Side-chain replacements in a minibinder against a PAS domain-containing protein

The binder covers a surface of an alphaproteobacterial PAS domain-containing protein where an exposed β-strand runs beside short helices and loops. The binder, a miniprotein of 71 residues, meets it with its own strands, a helix and an arginine-rich N-terminal loop. All structures and outcomes here are computed by a model, and none has been verified by measurement.

Target sequence: MSEHPSIARTREILAVAQDDDLRELLRYWLALHPAARLPERAAFDPLAVPMALPRLVLTEVERDPYRFRVRVMGTAIVTAFGADFTGRYLDEVLPDFESDYSYLHRVEVVETGMPNYRHGDARMSFKLDFAPLERVYLPFASDGERVDMILAMAVYLARHPPAAGRALRRSVPHRVGGMPPR

Starting binder: MRRRRRRRRVKVRLEEISRDPRTGESLYKVYIRAEDGNESTIYLRGELPEVLETLRDFLGVDDLEIELIKR

Structure prediction before any mutation:
């Protein structure tokens, strides 16, 4: 029996993923696999998972060197980052991108053909007030093997500071995706 | 790129957010209505013909009903 290893990895992710919409995207993407192959992007119907659209980033994969160009960026992601990156390469808009998990895990997806999942609590270093991030990177391959697109879905878990705590949060520097404060 | 086109009509509304005069490209906010009435939003960037083709490819449809929102 042969099936693409992304299928087993996706089942592992489903066993721990928490957000219902992210789980629905995962189940849909899992069902798209042809025998022993990755799904092609064209087989993915965004209207089958409309809840994902505002929270996705679709990137094209280039190699030698690895670069990821944003083709589609959901409005909730733009709100969370405070900037729109559509049409841009991630290395052009994210400082120190090649040291970031966003890069390292995307390269791993390209090289293995397996989805990548991360659930983060609060940022570990200096940030006390940002919402946890849950997200997946899902590969597509038009030939079933060579990853040429990655679909990301990111969920910022709802977190509301207490009313009394707003002044404290005003004093904490905010960083997004490795960008230094000015 | 191999296209897969579904036989359905999809209504989208496009709002031009900004235009880069050096490239002629615009940022569009795209409102996509699902069959259940929910509306989802994404951004696309490019000249309008490119944006529409990207949208046709993304949604997998030939039949787009397009409304341009003027600001």
């Amino acid at each position: 029996m042969s099936e693409h290893p992304s299928i087993a990895r996706t089942r592992e992710i489903l066993a721990v993923a928490q957000d219902d919409d992210l789980r629905e995207l995962l189940r849909y993407w899992l069902a798209l696999h042809p025998a022993a192959r990755l799904p092609e992007r064209a087989a993915f119907d965004p209207l089958a998972v409309p809840m994902a659209l505002p929270r996705l980033v679709l990137t094209e994969v280039e190699r030698d060197p690895y670069r990821f160009r944003v083709r589609v960026m959901g409005t909730a992601i733009v709100t969370a980052f405070g900037a729109d990156f559509t049409g841009r390469y991630l290395d052009e808009v994210l400082p120190d991108f090649e040291s970031d998990y966003s890069y390292l895990h995307r390269v791993e997806v390209v090289e293995t053909g397996m989805p990548n999942y991360r659930h983060g609590d609060a940022r570990m270093s200096f940030k006390l007030d940002f919402a946890p991030l849950e997200r997946v990177y899902l590969p597509f391959a038009s030939d079933g093997e060579r990853v040429d697109m990655i679909l990301a879905m990111a969920v910022y878990l709802a977190r509301h500071p207490p009313a009394a705590g707003r002044a404290l949060r005003r004093s904490v520097p905010h960083r997004v995706g490795g960008m230094p404060p000015r | 790129m191999r296209r897969r086109r579904r036989r359905r009509r999809v209504k989208v509304r496009l709002e031009e957010i900004s235009r880069d005069p050096r490239t002629g490209e615009s940022l569009y906010k795209v409102y996509i209505r699902a069959e259940d009435g929910n509306e989802s939003t994404i951004y696309l960037r490019g000249e309008l013909p490119e944006v529409l083709e990207t949208l046709r490819d993304f949604l997998g449809v030939d039949d787009l009903e397009i409304e341009l929102i003027k600001r």

Each mutant is made from, and compared with, the best design so far, called the reference. Replacements are always in the binder.

The first mutant combines I42->L and R45->Q, and its predicted affinity is lower. In the reference, I42 on the third strand rests against target L53, V72 and G74, while R45 forms a salt bridge with target D84. Glutamine cannot supply that charge, but the mutant has no reliable docked structure, leaving the cause uncertain.

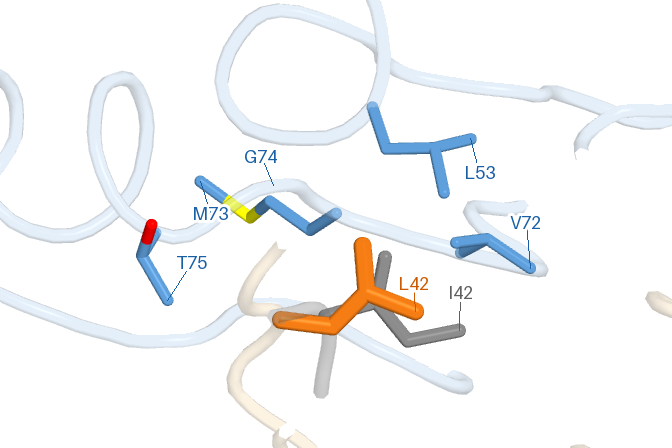
I42->L near target L53, V72 and G74, with the old side chain gray, the new one orange and target residues blue. Dashes in these pictures mark polar contacts in a single prediction; the discussion ignores those that don't recur across predictions.

R8->A with L44->G is predicted to be damaging. Binder R8 pairs with target D45 and lies against L47, and binder L44 covers target V72. The small replacements probably give up these contacts, although the model cannot place the mutant with confidence.

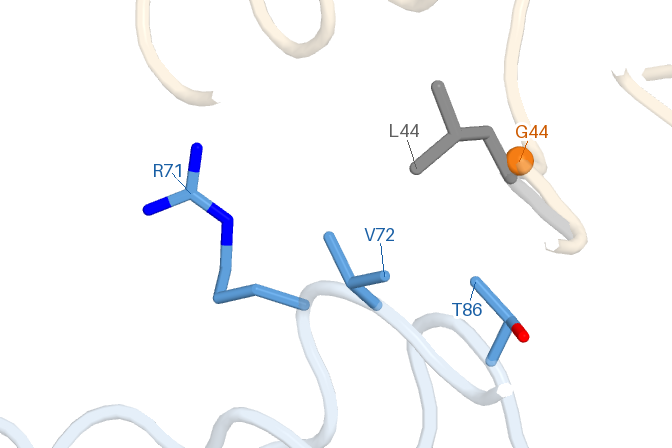
L44->G beside target R71, V72 and T86.

With V10->T and F58->E, predicted affinity is much lower. V10, on the first strand, touches target L47, and the helix residue F58 sits among target P46, L53, L58 and V72. No dependable binding mode emerges, but burying a carboxylate in such nonpolar surroundings would be costly.

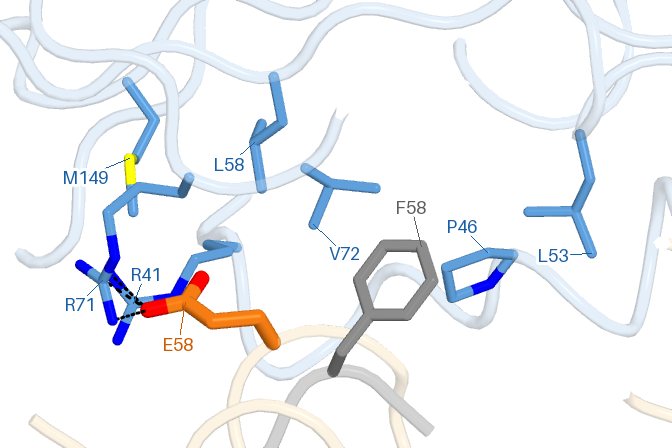
F58->E among target P46, L53, L58 and V72.

T41->S together with Y43->M is predicted to be advantageous, and this mutant becomes the reference. Both lie on the third strand, whose backbone pairs with target M73 and T75. Serine keeps the threonine's hydrogen bonds to target T75, and methionine lies against target T75 and V78 as tyrosine did. The unchanged contacts do not explain the gain.

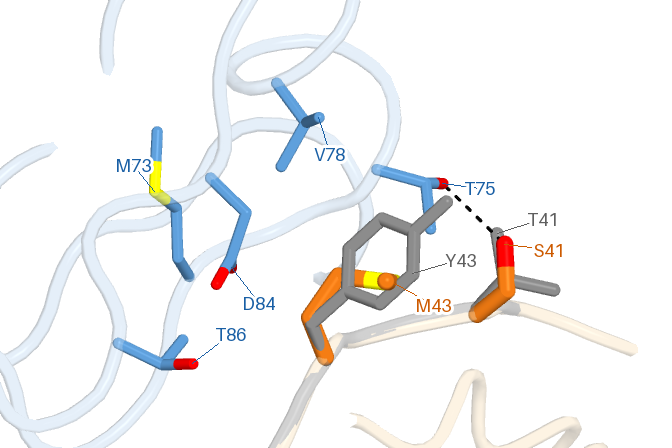
Y43->M and T41->S near target M73, T75 and V78.

Predicted affinity is higher with E35->P and T54->F, and both are carried forward. On the binder helix, T54 only grazes target R71, whereas phenylalanine packs against R71 and V72. Loop residue 35 goes from no stable contact to a faint one with target L47. Broader nonpolar coverage is a plausible cause, though the proline may also help by stiffening its loop.

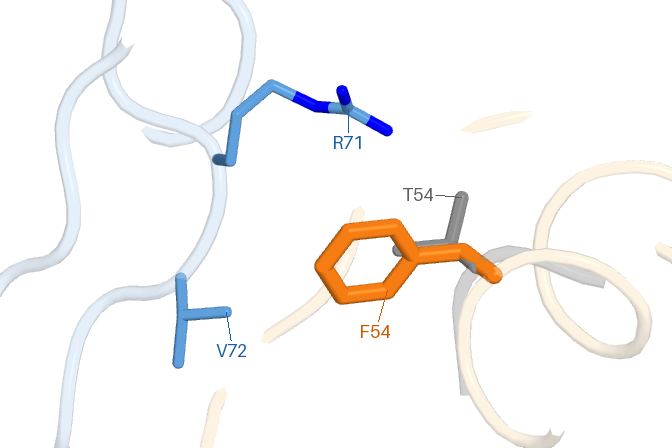
T54->F beside target R71 and V72.

The loop replacements A34->L and E47->T give a higher predicted affinity and enter the reference. Leucine offers more nonpolar surface than alanine to target P50, while binder position 47 makes no steady contact in either form. Binder I32 gains a contact with target L53, and binder S40 loses its hydrogen bond to the P50 backbone. Better packing may outweigh that loss.

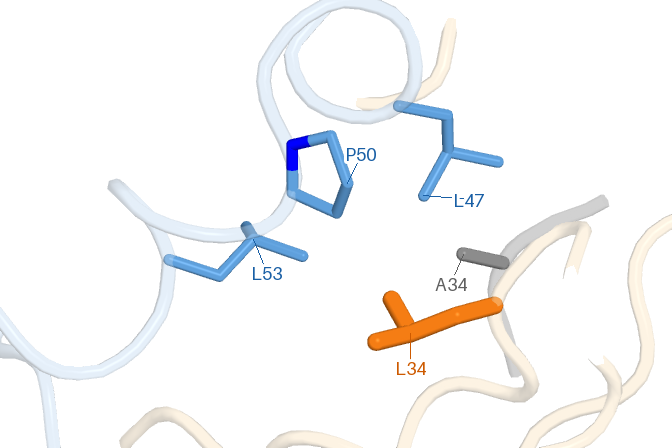
A34->L near target L47, P50 and L53.

I42->K with L59->M is predicted to be severely damaging. The helix residue L59 normally touches target L47, and methionine preserves its nonpolar character. Lysine, which brings a charge to the site beside target L53 and V72, is the likelier cause, but this mutant cannot be docked convincingly.

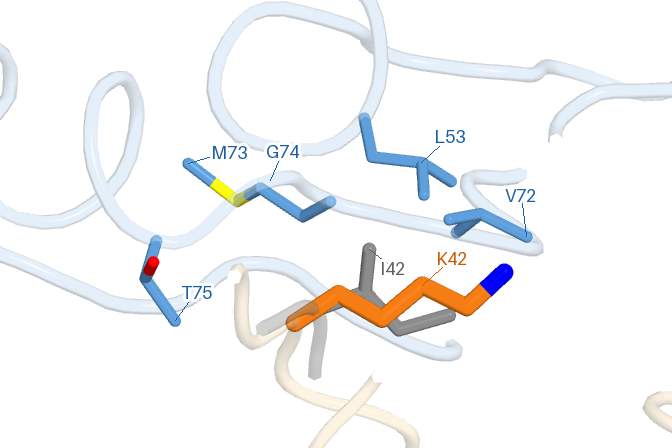
I42->K near target L53, V72 and G74, with the mutant overlaid on the reference pose.

For R6->Q and L34->Q, predicted affinity is lower. Loop residue R6 forms a salt bridge with target D45 and hydrogen bonds to the backbone of target A42 and A43, whereas glutamine merely brushes D45. Q34 stays against target P50 and adds a hydrogen bond to its backbone, which apparently does not compensate.

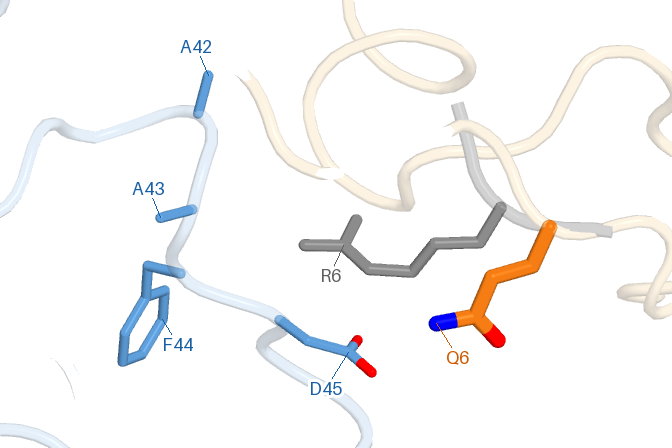
R6->Q beside target A42, A43 and D45.

L44->Q alone makes predicted affinity much lower. Glutamine leaves target V72 and makes only glancing contacts with T75, V78 and D84. The binder shifts, and its R4 and R6 lose contacts around target A42. This suggests that a nonpolar side chain on V72 helps hold the whole binder in position.

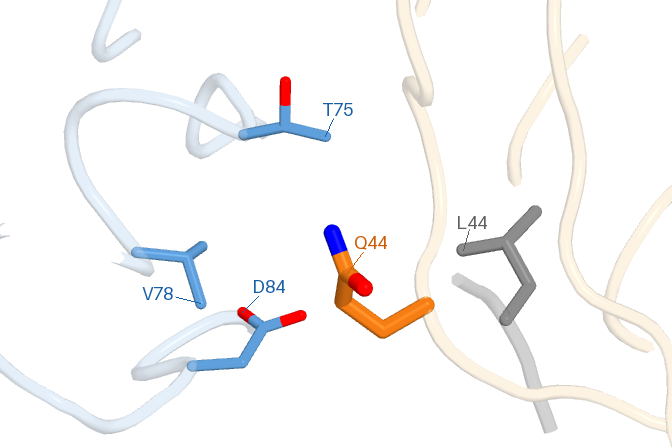
L44->Q near target T75, V78 and D84, with the reference binder overlaid on the new pose.

The pair S41->D and F54->I is predicted to be damaging. Aspartate retains a side-chain hydrogen bond to target T75 but loses the backbone bonds, and isoleucine scarcely reaches target R71 and V72. Weaker strand pairing, thinner packing or both could be responsible.

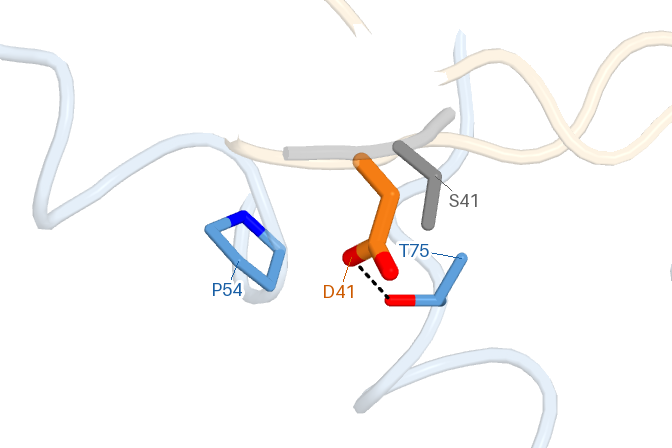
S41->D beside target P54 and T75.

Combining R45->G and F54->Y gives a much lower predicted affinity. Tyrosine keeps the ring's contacts with target R71 and V72. Glycine gives up the salt bridge to target D84 and the hydrogen bond to the T86 backbone, and may also loosen the strand. A penalty from the tyrosine hydroxyl cannot be excluded.

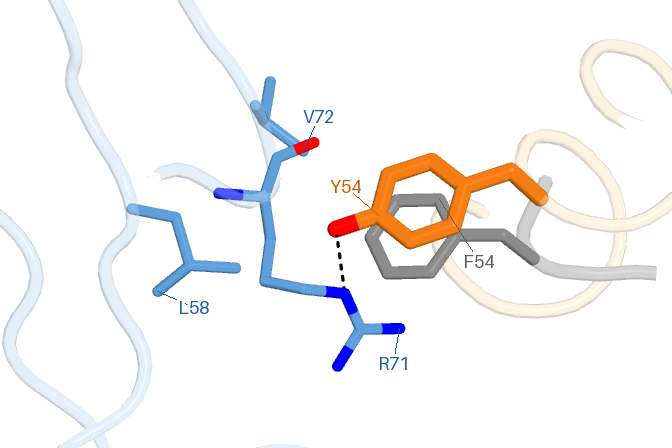
F54->Y near target L58, R71 and V72.

R45->I on its own is predicted to be damaging. Isoleucine still packs against target T86, but makes neither the D84 salt bridge nor the backbone hydrogen bond, and binder R6 loses its hydrogen bonds to target A42 and A43. The arginine's charged tip therefore appears to contribute something that packing does not replace.

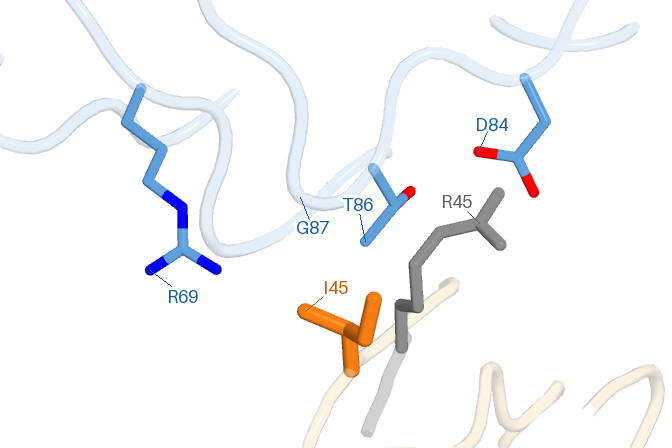
R45->I near target D84 and T86.

S40->P is predicted to be advantageous and is adopted into the reference. In the loop before the third strand, serine touches target L53, while proline reaches both L53 and P54. The serine's hydrogen bond to target P50 has already gone, so its hydroxyl is probably expendable. Extra packing and a stiffer loop may outweigh the contacts lost elsewhere, including a salt bridge from binder D57 to target R41.

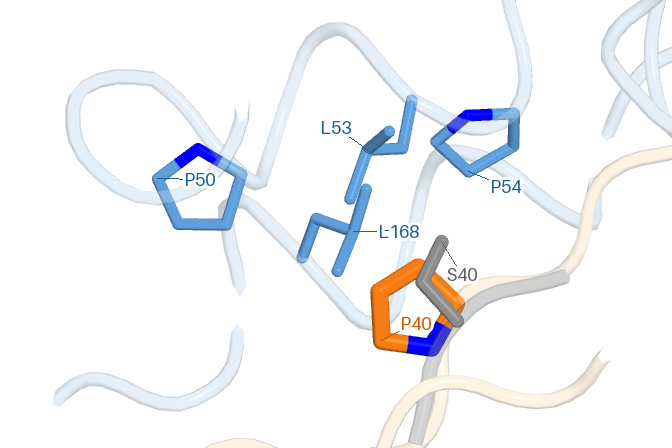
S40->P near target P50, L53 and P54.

Predicted affinity is lower with S41->E and M43->L. The backbone pairing survives, but glutamate lacks the serine's side-chain hydrogen bond to target T75. Leucine keeps the methionine's present contacts, with target T75 and D84, and adds V78. The missing hydroxyl is a plausible cause, though it is not tested separately.

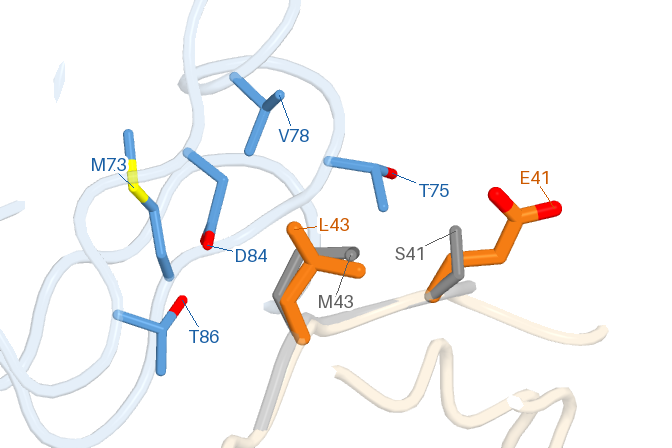
M43->L and S41->E near target T75, V78 and D84.

D57->Y is predicted to be tolerated, with no clear change in affinity, and is not retained. This helix position keeps its backbone hydrogen bond to target R41, and tyrosine adds packing and another hydrogen bond there. These may simply offset the loss of a negative charge near the arginine.

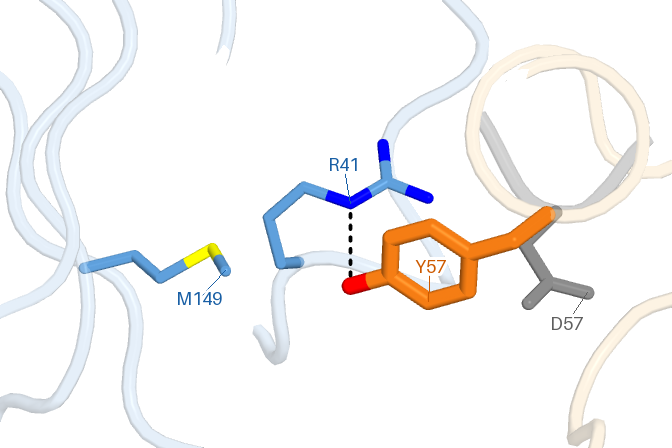
D57->Y beside target R41 and M149.

R45->Y with L59->R is predicted to be strongly damaging. Tyrosine loses target D84 and lies against R69, T86 and G87, while arginine leaves target L47 to hydrogen-bond with the backbone of A42 and A43. The binder moves, and its R6 loses the salt bridge to target D45. The new contacts seem a poor exchange for the original ones.

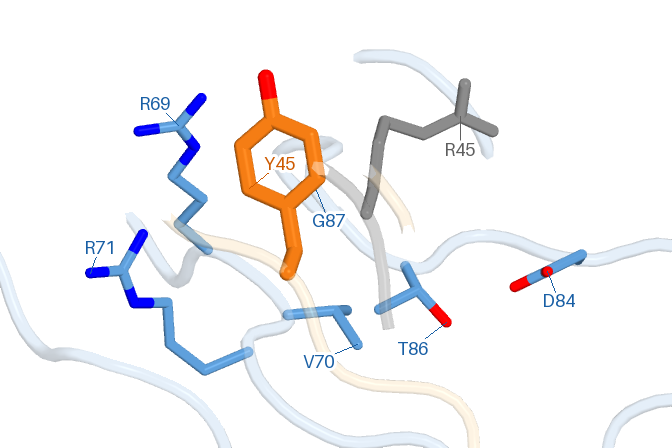
R45->Y near target R69, D84, T86 and G87.

With L34->V and F58->Q, predicted affinity is far lower. Valine still touches target P50. Glutamine hydrogen-bonds to target R41 but abandons the packing that F58 makes with P46, L53, L58 and V72. As with glutamate earlier, a polar side chain at this position is the probable cause.

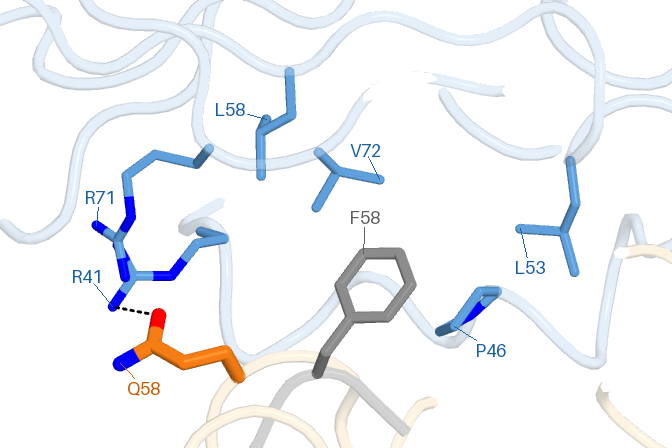
F58->Q near target R41, P46, L53, L58 and V72.

R4->F is predicted to be tolerated, leaving affinity about the same and the reference unchanged. Phenylalanine lies against target A42 and A43 as arginine does, and also reaches E40. This loop position does not appear to need its charge.

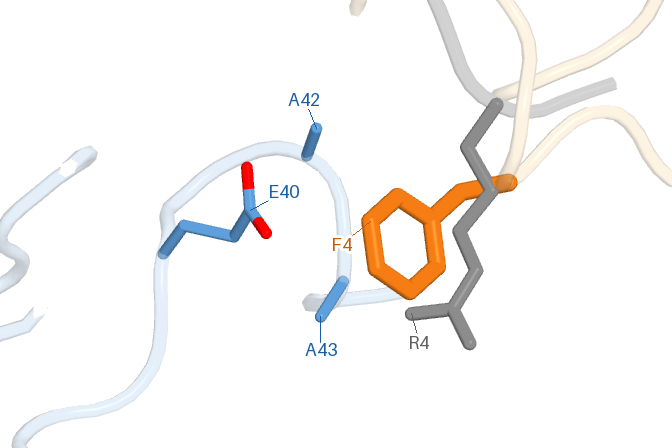
R4->F beside target E40, A42 and A43.

The best design carries A34->L, E35->P, S40->P, T41->S, Y43->M, E47->T and T54->F. Its interface is modelled with confidence, and its predicted affinity is much higher than that of the starting binder.

Final binder: MRRRRRRRRVKVRLEEISRDPRTGESLYKVYIRLPDGNEPSIMLRGTLPEVLEFLRDFLGVDDLEIELIKR

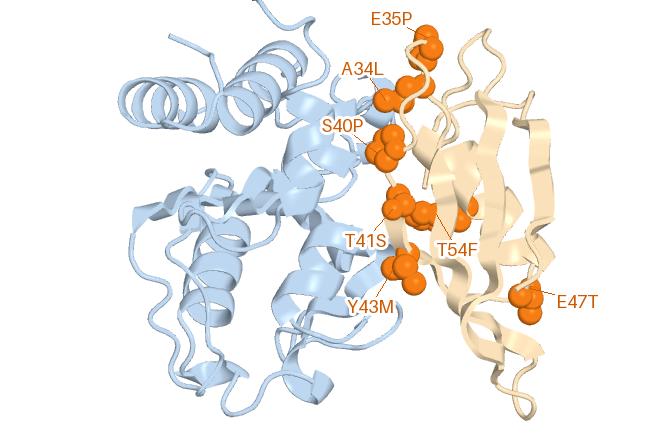
The final complex, with the target pale blue, the binder pale orange and side chains that differ from the start as orange spheres.

For this target, the predictions favor a binder strand paired with target M73 and T75, with a small hydroxyl side chain at binder position 41 and methionine as a workable neighbour at 43. They favor nonpolar cover over target P46, L53, L58 and V72, provided by binder I42, L44 and F58. Binder F54 extends this cover to target R71, L59 to L47, and L34 and P40 to the stretch from P50 to P54. At the edges, they favor arginines facing the target's aspartates: binder R45 at D84, and R6 and R8 at D45. Binder positions 4 and 57 accept aromatic residues without a clear gain.

The predictions argue against polar or charged side chains at binder positions 42, 44, 58 and 59, acidic ones at 41, and loss of the salt-bridging arginines. The evidence is most direct for L44 and R45, each replaced alone, while the other warnings rest on paired replacements.